Substitutions in a minibinder against a Lactobacillaceae universal stress protein

The starting design was a 67-residue minibinder that sat against a universal stress protein from Lactobacillaceae, mainly through its first strand and first helix. Binding effects and structures throughout are predicted by computation; none was measured.

Target sequence: MLSNSYKRILVPIDGSKATPKVMETAIQVARLNDAHLDILNVAQVNQLADGYADILALSEDQTFDLVQLVTARLRDLKEEALQAGVKSVDIHVRFGNPKQVIAKDFPLDHQPDLIVMGRTGLTALERVLVGSVTAYVQRFAPCDVLTVRI

Starting binder sequence: MLEIEMDKEILEKFIKAFEKRGGEVIPEDDAYILEFPDEPNRIMVAKEKKSPSGDENNPLYEIKELR

Here is the predicted structure of the unmutated complex.
């Protein structure tokens, strides 16, 4: 019997085309397990520059606009999850490296027992290549990881 | 509930942009109260996160929305 297997589910989202399917899966699992759902966006500062440039990478306006954009996206996803019947949903924004945040920092703070992530691939042949963040999380996360095919 | 985590440098940028847009920033001991100019019931609190893994020279802050 697969009853009460998961209590706290983390779903990192990146705004890619994978987001709808990843969210759909996370919502279904949360609903079936009566679990709490944490929806997380990691705002990648290191994509903009090296370590020194990360301190100076975003202007004040860019920082504000990014927070507002991501927050609005997360509120929409939270509403979708609530309307689908997930009873407990929180939304989170963290600036940082997604590998570190998803596999270590967030789990340390919030103790998820499942992480739901998208998978990436190159061809219609059932896509076998896994994205670097997903691969890292699968290897180092302290809990189960469910990868969703796109 | 919404939680936003950032370091001090990013928080200072966010606060400056918030003030430029008419937001009010009220310092309170170990926190900042952020009040939106056109939404009097929408308040955010930015508070230093007490993290064992944190860097004392580059502390993390959590922004939480109260309403």
């Amino acid at each position: 019997m697969l009853s009460n297997s998961y209590k706290r589910i983390l779903v990192p989202i990146d705004g890619s085309k994978a987001t709808p399917k990843v969210m759909e899966t996370a919502i279904q699992v949360a609903r079936l397990n009566d679990a709490h759902l944490d929806i997380l966006n990691v705002a990648q500062v290191n994509q903009l520059a090296d370590g020194y440039a990360d301190i100076l990478a975003l202007s004040e306006d860019q920082t504000f606009d990014l927070v507002q954009l991501v927050t609005a996206r997360l509120r929409d996803l939270k509403e979708e999850a609530l309307q689908a019947g997930v009873k407990s949903v929180d939304i989170h924004v963290r600036f940082g490296n997604p590998k570190q945040v998803i596999a270590k920092d967030f789990p340390l703070d919030h103790q998820p027992d499942l992480i739901v992530m998208g998978r990436t691939g190159l061809t219609a042949l059932e896509r076998v290549l896994v994205g670097s963040v997903t691969a890292y999380v699968q290897r180092f996360a302290p809990c189960d990881v469910l990868t969703v095919r796109i | 509930m919404l939680e936003i985590e950032m370091d001090k440098e990013i928080l200072e940028k966010f606060i400056k942009a918030f003030e430029k847009r008419g937001g009010e920033v009220i310092p309170e001991d170990d926190a900042y109260i952020l009040e939106f100019p056109d939404e009097p019931n929408r308040i955010m609190v930015a508070k230093e996160k007490k993290s064992p893994s944190g860097d004392e020279n580059n502390p993390l802050y959590e922004i939480k929305e109260l309403r």

The binder's opening residues paired backbone to backbone with target Ile91, Val93 and Phe95. Its first helix lay against a target helix, with binder Phe14, Ala17 and Phe18 around target Phe64, and binder Lys16, Lys20 and Arg21 forming salt bridges to the acidic target residues Glu60, Asp61 and Asp65. Each new design was made from, and compared with, the best so far, called the baseline.

The first design, p.Leu11Phe in the binder's first helix, was predicted to be helpful. Neither leucine nor phenylalanine made a steady contact with the target, although binder Ile4 now packed against target Thr71. The larger ring may have changed the binder's internal packing, but the contacts offered no direct explanation. This design became the baseline.

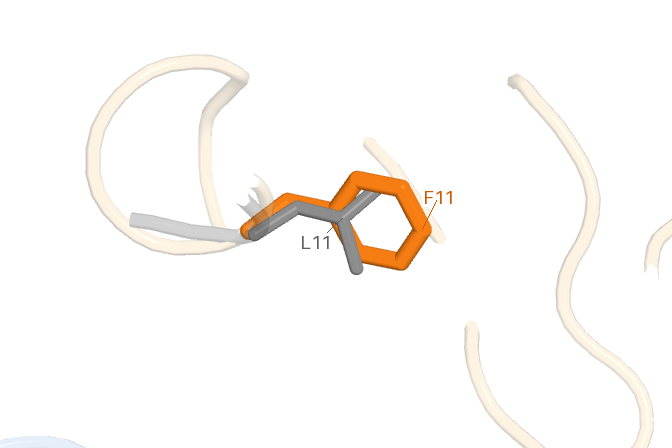
Close-up of p.Leu11Phe, with the old side chain gray and the new one orange; target residues, blue in close-ups, are too distant to appear here. In every panel, a dashed line is a polar contact in that particular model; the text follows the consensus of the predictions, so the two can differ.

Together, p.Glu9Val, p.Lys16Glu, p.Ala17Ile and p.Lys49Arg were predicted to be harmful. Reversing the charge at binder position 16 removed its salt bridge to target Glu60. The bulkier Ile17 touched target Asp61 instead of Glu60, and binder Lys20 lost its bridge to Asp61. Val9 only grazed the target, while Arg49 behaved like the lysine. Weaker pairing with the acidic patch was the likeliest cause, and the baseline stayed.

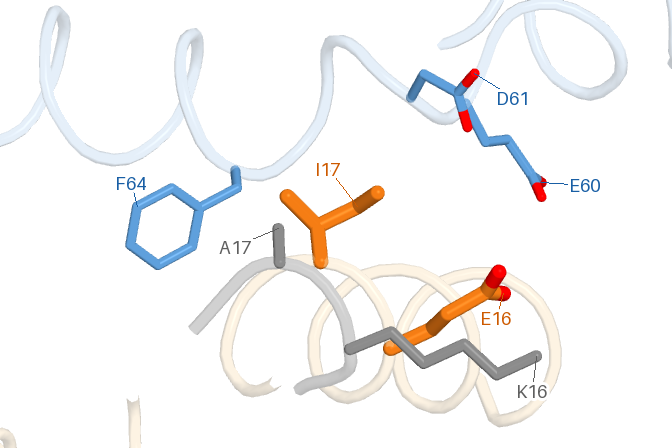
Substitutions p.Ala17Ile and p.Lys16Glu beside target Glu60, Asp61 and Phe64.

A design carrying p.Met6Phe, p.Glu9Asp, p.Ile10Leu and p.Phe18Val was predicted to be harmful and was dropped. Binder Phe6 added packing against target Val67, Leu10 kept target Phe95, and Asp9 made no steady contact. However, binder Glu5 lost its backbone hydrogen bond to Phe95, and Val18 offered target Phe64 less surface than a ring had. Crowding near the strand or thinner packing in the helix could have been responsible.

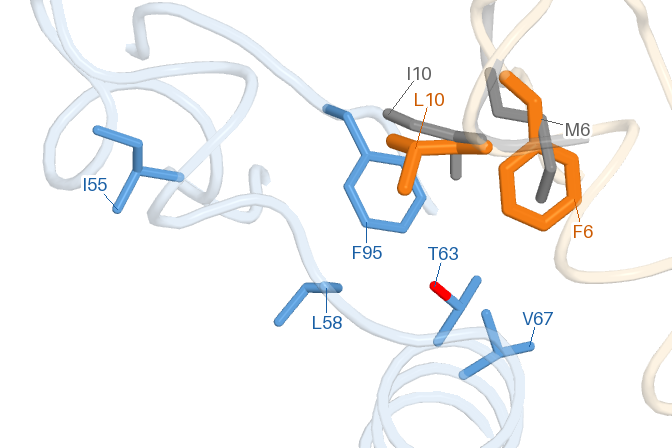
Substitutions p.Ile10Leu and p.Met6Phe with target Leu58, Thr63, Val67 and Phe95.

On its own, p.Glu9Arg was predicted to be harmless, with no gain. The binder's glutamate had only brushed target Leu56, and the arginine had no steady partner. Charge seemed to matter little at this edge of the helix, and the baseline kept Glu9.

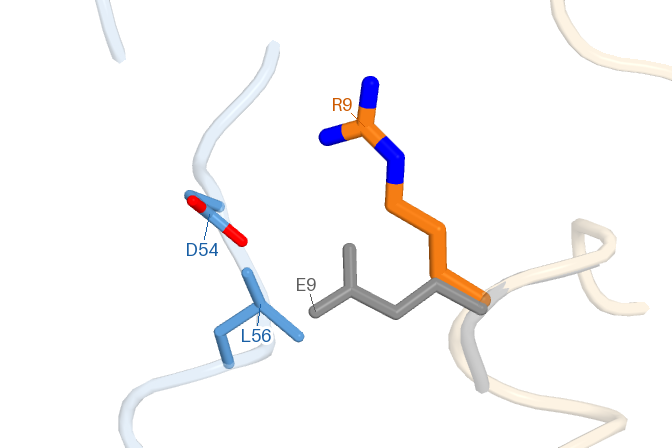
Substitution p.Glu9Arg near target Asp54 and Leu56.

The conservative set p.Ile10Leu, p.Ile15Leu, p.Arg42Lys and p.Lys64Arg was predicted to be harmless, leaving the baseline in place. Binder Leu10 packed against target Phe95 as isoleucine had, and binder positions 15 and 64 stayed out of the interface. In a binder loop, Lys42 avoided the arginine's close approach to the like-charged target Arg75, while binder Ile4 lost target Thr71. These changes were apparently minor or offset each other.

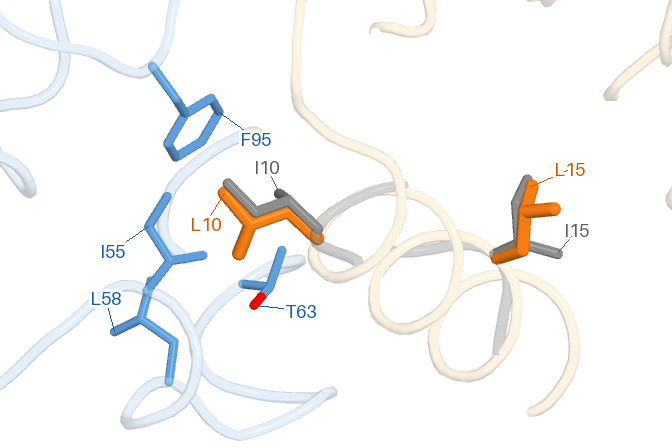
Substitutions p.Ile10Leu and p.Ile15Leu, shown with target Ile55, Leu58, Thr63 and Phe95.

Next came p.Lys20Arg, predicted to be harmless and not adopted. Lysine at this binder helix position had bridged to target Asp61. Arginine, with its broader charged group, kept that bridge and also packed and paired with target Glu60. The extra contact brought no clear benefit, perhaps because binder Lys16 already served Glu60.

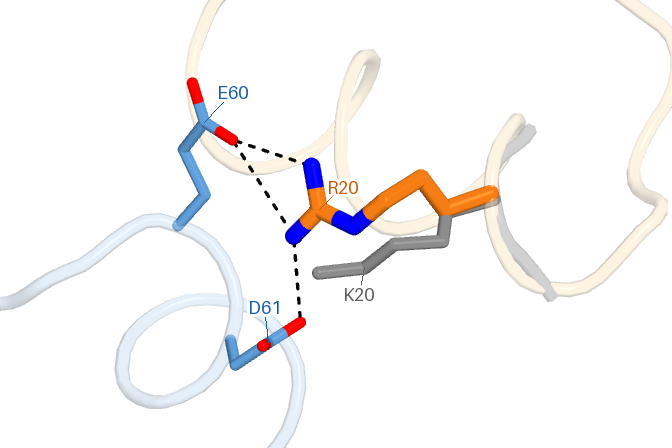
Substitution p.Lys20Arg facing target Glu60 and Asp61.

Combining p.Leu2Met, p.Ile4Met, p.Ala17Leu and p.Phe18Tyr was predicted to be very harmful, and the design was discarded. On the binder strand, Met2 kept leucine's partners, while Met4 traded target Thr71 for Val67. In the helix, Tyr18 still met target Phe64, but Leu17 reached target Asp61, and binder Lys20 lost its bridge to that residue. The same had happened with Ile17, suggesting that bulk here obstructed the charge pairing. Neither larger residue was tried alone, however, and the flexible methionines or the added hydroxyl might also have contributed.

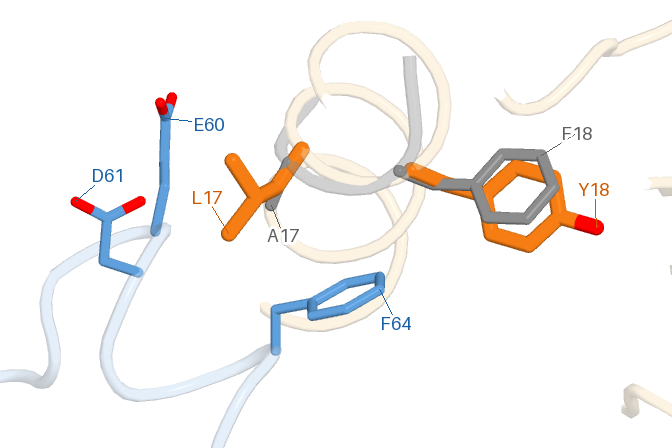
Substitutions p.Ala17Leu and p.Phe18Tyr against target Glu60, Asp61 and Phe64.

The group p.Glu9Gln, p.Ile10Trp, p.Phe36Leu and p.Lys49His was predicted to be harmful and was set aside. Binder Trp10 reached beyond target Phe95 to Val45, Leu58 and Thr63. Meanwhile, loop residue His49, probably mostly uncharged, gave up the lysine's salt bridge to target Asp109, though it also eased the like-charge approach to target Arg94. Binder Gln9 and Leu36 lost faint contacts. The lost bridge or strain from the large ring may have outweighed the wider packing.

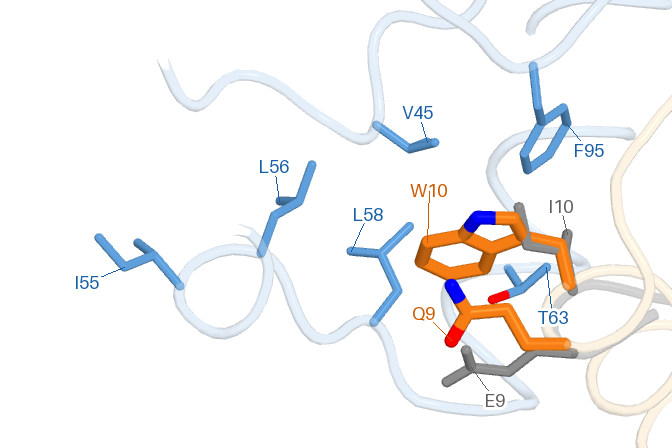
Substitutions p.Ile10Trp and p.Glu9Gln with target Val45, Leu56, Leu58, Thr63 and Phe95.

With p.Glu5Arg, p.Met6Arg, p.Lys13Asn and p.Glu65Pro, the change was predicted to be very harmful. The binder could not be placed reliably, so its new contacts were unknown and the baseline stood. Binder Glu5 and Glu65 had paired with target Arg94 and Arg75, Met6 had packed against target Phe95, and Lys13 had hydrogen-bonded to the target backbone at Leu56 and Leu58. The substitutions plausibly introduced repulsion, put charge at a nonpolar site, shortened an anchoring side chain and disrupted a strand with proline.

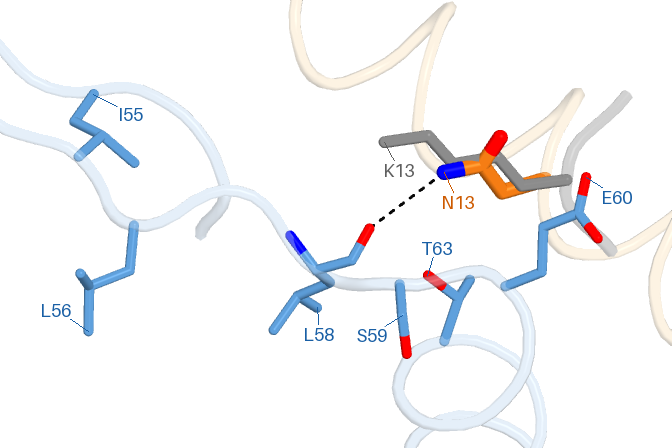
Substitution p.Lys13Asn beside target Leu56, Leu58, Glu60 and Thr63.

The single substitution p.Leu2Phe was predicted to be harmful, so leucine stayed. The ring occupied the same site against target Thr71 and Ile91, while nearby binder Ile4 lost Thr71. With no new packing partner to show for its size, phenylalanine probably fitted this site less well than a branched aliphatic side chain.

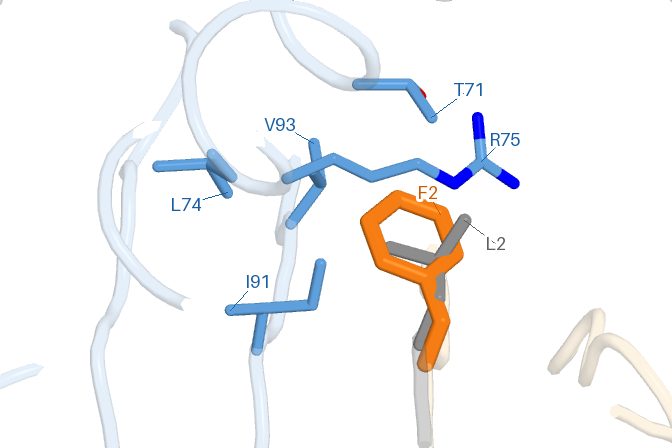
Substitution p.Leu2Phe among target Thr71, Leu74, Arg75, Ile91 and Val93.

Another design joined p.Lys16Arg, p.Arg21Lys, p.Phe36Ile and p.Glu65His; it was predicted to be harmful and was not kept. Binder Arg16 preserved the pairing with target Glu60, but Lys21 lost arginine's bridges to target Asp61 and Asp65, retaining only its packing against Phe64. On the binder's fifth strand, His65 hydrogen-bonded to target Arg75 in place of a salt bridge, and Ile36 lost a faint touch on target Phe64. The combined loss of charge pairs was a plausible cause.

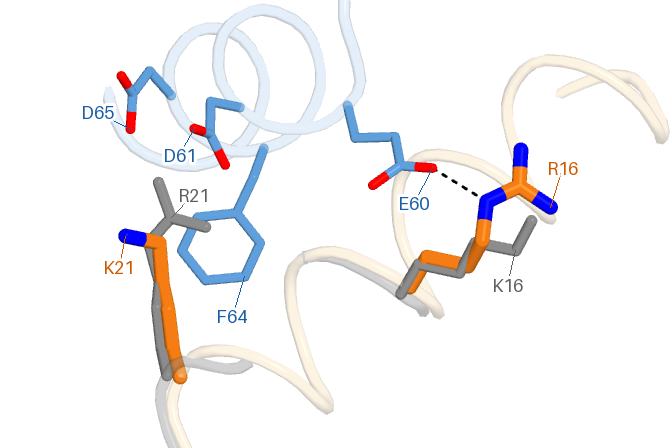
Substitutions p.Arg21Lys and p.Lys16Arg with target Glu60, Asp61, Phe64 and Asp65.

The helix substitutions p.Lys8Gln, p.Ile10Leu, p.Phe14Tyr and p.Lys20Arg were together predicted to be helpful, and all entered the baseline. Binder Gln8 had no steady target contact, Leu10 kept target Phe95, and Tyr14 kept target Phe64 and Val67. Arg20 again paired with both target Glu60 and Asp61. Since Arg20 alone and Leu10 in another combination had brought no gain, Tyr14, Gln8 or their interplay with the rest may have mattered. Binder Ile4 lost target Thr71, so that contact was evidently dispensable.

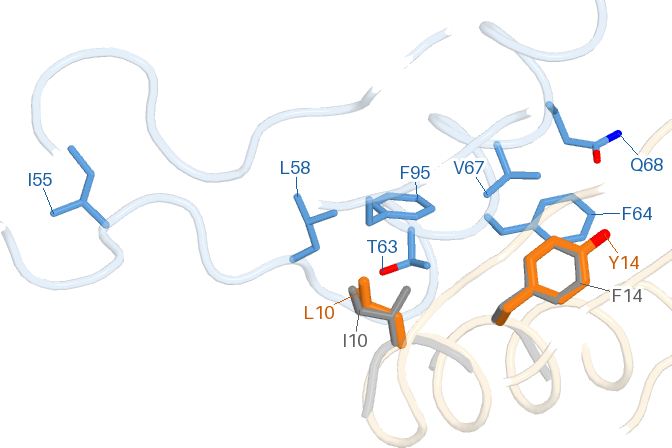
Substitutions p.Phe14Tyr and p.Ile10Leu with target Leu58, Thr63, Phe64, Val67, Gln68 and Phe95.

Against this baseline, p.Glu3Asp, p.Glu5Asn, p.Leu10Tyr and p.Arg21Met were predicted to be harmless overall and were not carried forward. Binder Asn5 lost the salt bridge to target Arg94, but Asp3 formed one, while giving up a hydrogen bond to target His110. Asn5 also avoided the like charge of target Asp109 and bonded to the Phe95 backbone. Binder Met21 lost the bridges to target Asp61 and Asp65, whereas Tyr10 packed more widely and hydrogen-bonded to the target Leu58 backbone. Gains and losses may have cancelled.

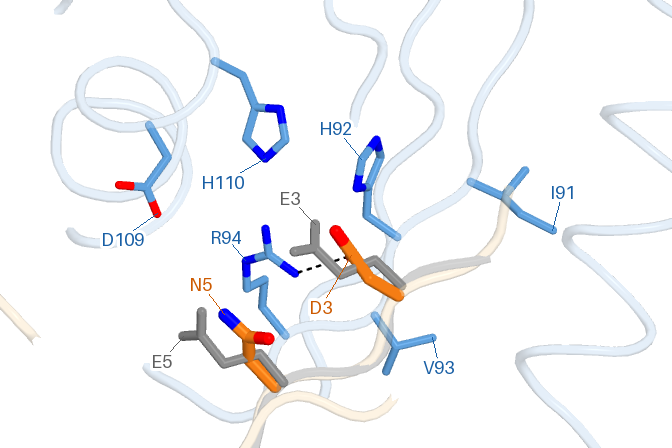
Substitutions p.Glu3Asp and p.Glu5Asn with target His92, Arg94, Asp109 and His110.

Taken together, p.Leu2Ala, p.Glu5Asp, p.Arg20Glu and p.Glu65Tyr were predicted to be very harmful, and the baseline held. Binder Glu20 faced target Glu60 and Asp61 with a like charge where arginine had formed salt bridges. Ala2 no longer reached target Thr71, and Tyr65 merely packed against target Arg75 instead of pairing with it. Asp5 kept its bridge to target Arg94, making it a less likely cause. Repulsion at the acidic patch probably compounded the other losses.

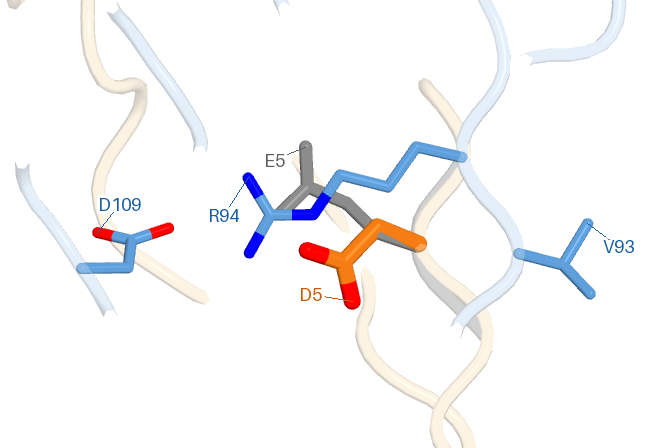
Substitution p.Glu5Asp near target Val93, Arg94 and Asp109.

Tried on the updated baseline, p.Glu9Arg was again predicted to be harmless and was left out. The binder's glutamate had no steady contact, and arginine only skimmed target Leu56, consistent with a peripheral position.

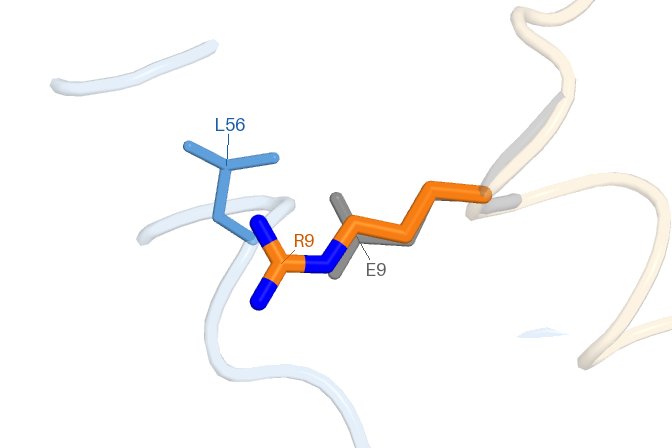
Substitution p.Glu9Arg next to target Leu56.

The charge reversal p.Glu3Lys was predicted to be harmless, and the baseline was unchanged. Binder Lys3 lost the glutamate's hydrogen bonds to target His92 and His110 and its packing against His92, but kept the backbone bonds to target Ile91 and Val93. This strand position therefore seemed to contribute mainly through its backbone.

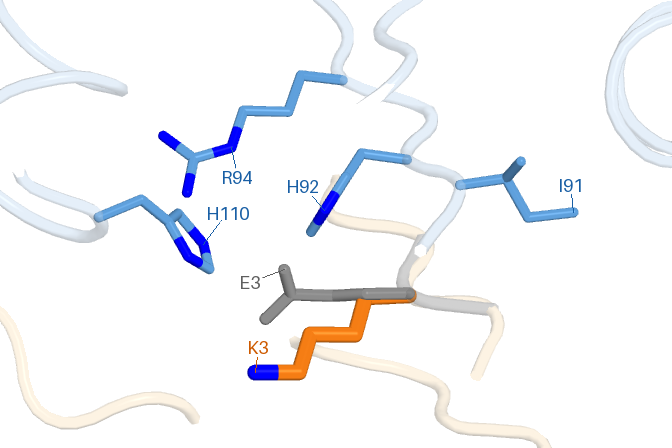
Substitution p.Glu3Lys with target Ile91, His92, Arg94 and His110.

The best design overall carried p.Lys8Gln, p.Ile10Leu, p.Leu11Phe, p.Phe14Tyr and p.Lys20Arg. It was predicted to bind better than the starting design, with a confidently modelled interface.

Final binder sequence: MLEIEMDQELFEKYIKAFERRGGEVIPEDDAYILEFPDEPNRIMVAKEKKSPSGDENNPLYEIKELR

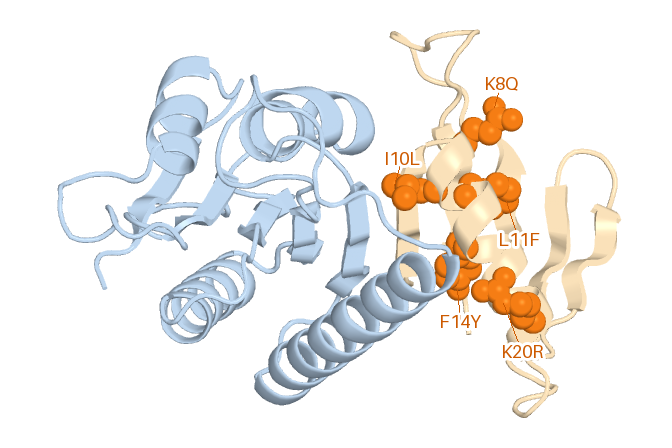
The whole final complex, with the target pale blue, the binder pale orange and the side chains that differ from the start as orange spheres.

For this target, the predictions favored a binder strand paired with target Ile91 and Val93, with leucine at binder position 2 and nonpolar residues at 4 and 6. They favored a helix that covered target Phe95, Phe64 and Val67, using leucine at 10, aromatic rings at 14 and 18, and a small alanine at 17. Phenylalanine at 11 helped from outside the interface, while positions 3 and 9 tolerated either charge.

Around this core, the favored designs matched the target's charges. Binder Lys16, Arg20 and Arg21 met target Glu60, Asp61 and Asp65, and binder Lys13 reached the target Leu58 backbone. Binder Glu5, Lys49 and Glu65 paired with target Arg94, Asp109 and Arg75, respectively. The predictions argued against phenylalanine at binder position 2 and, on the less certain evidence of combined substitutions, against acids at 16 or 20, bulk at 17, and giving up salt bridges without compensation.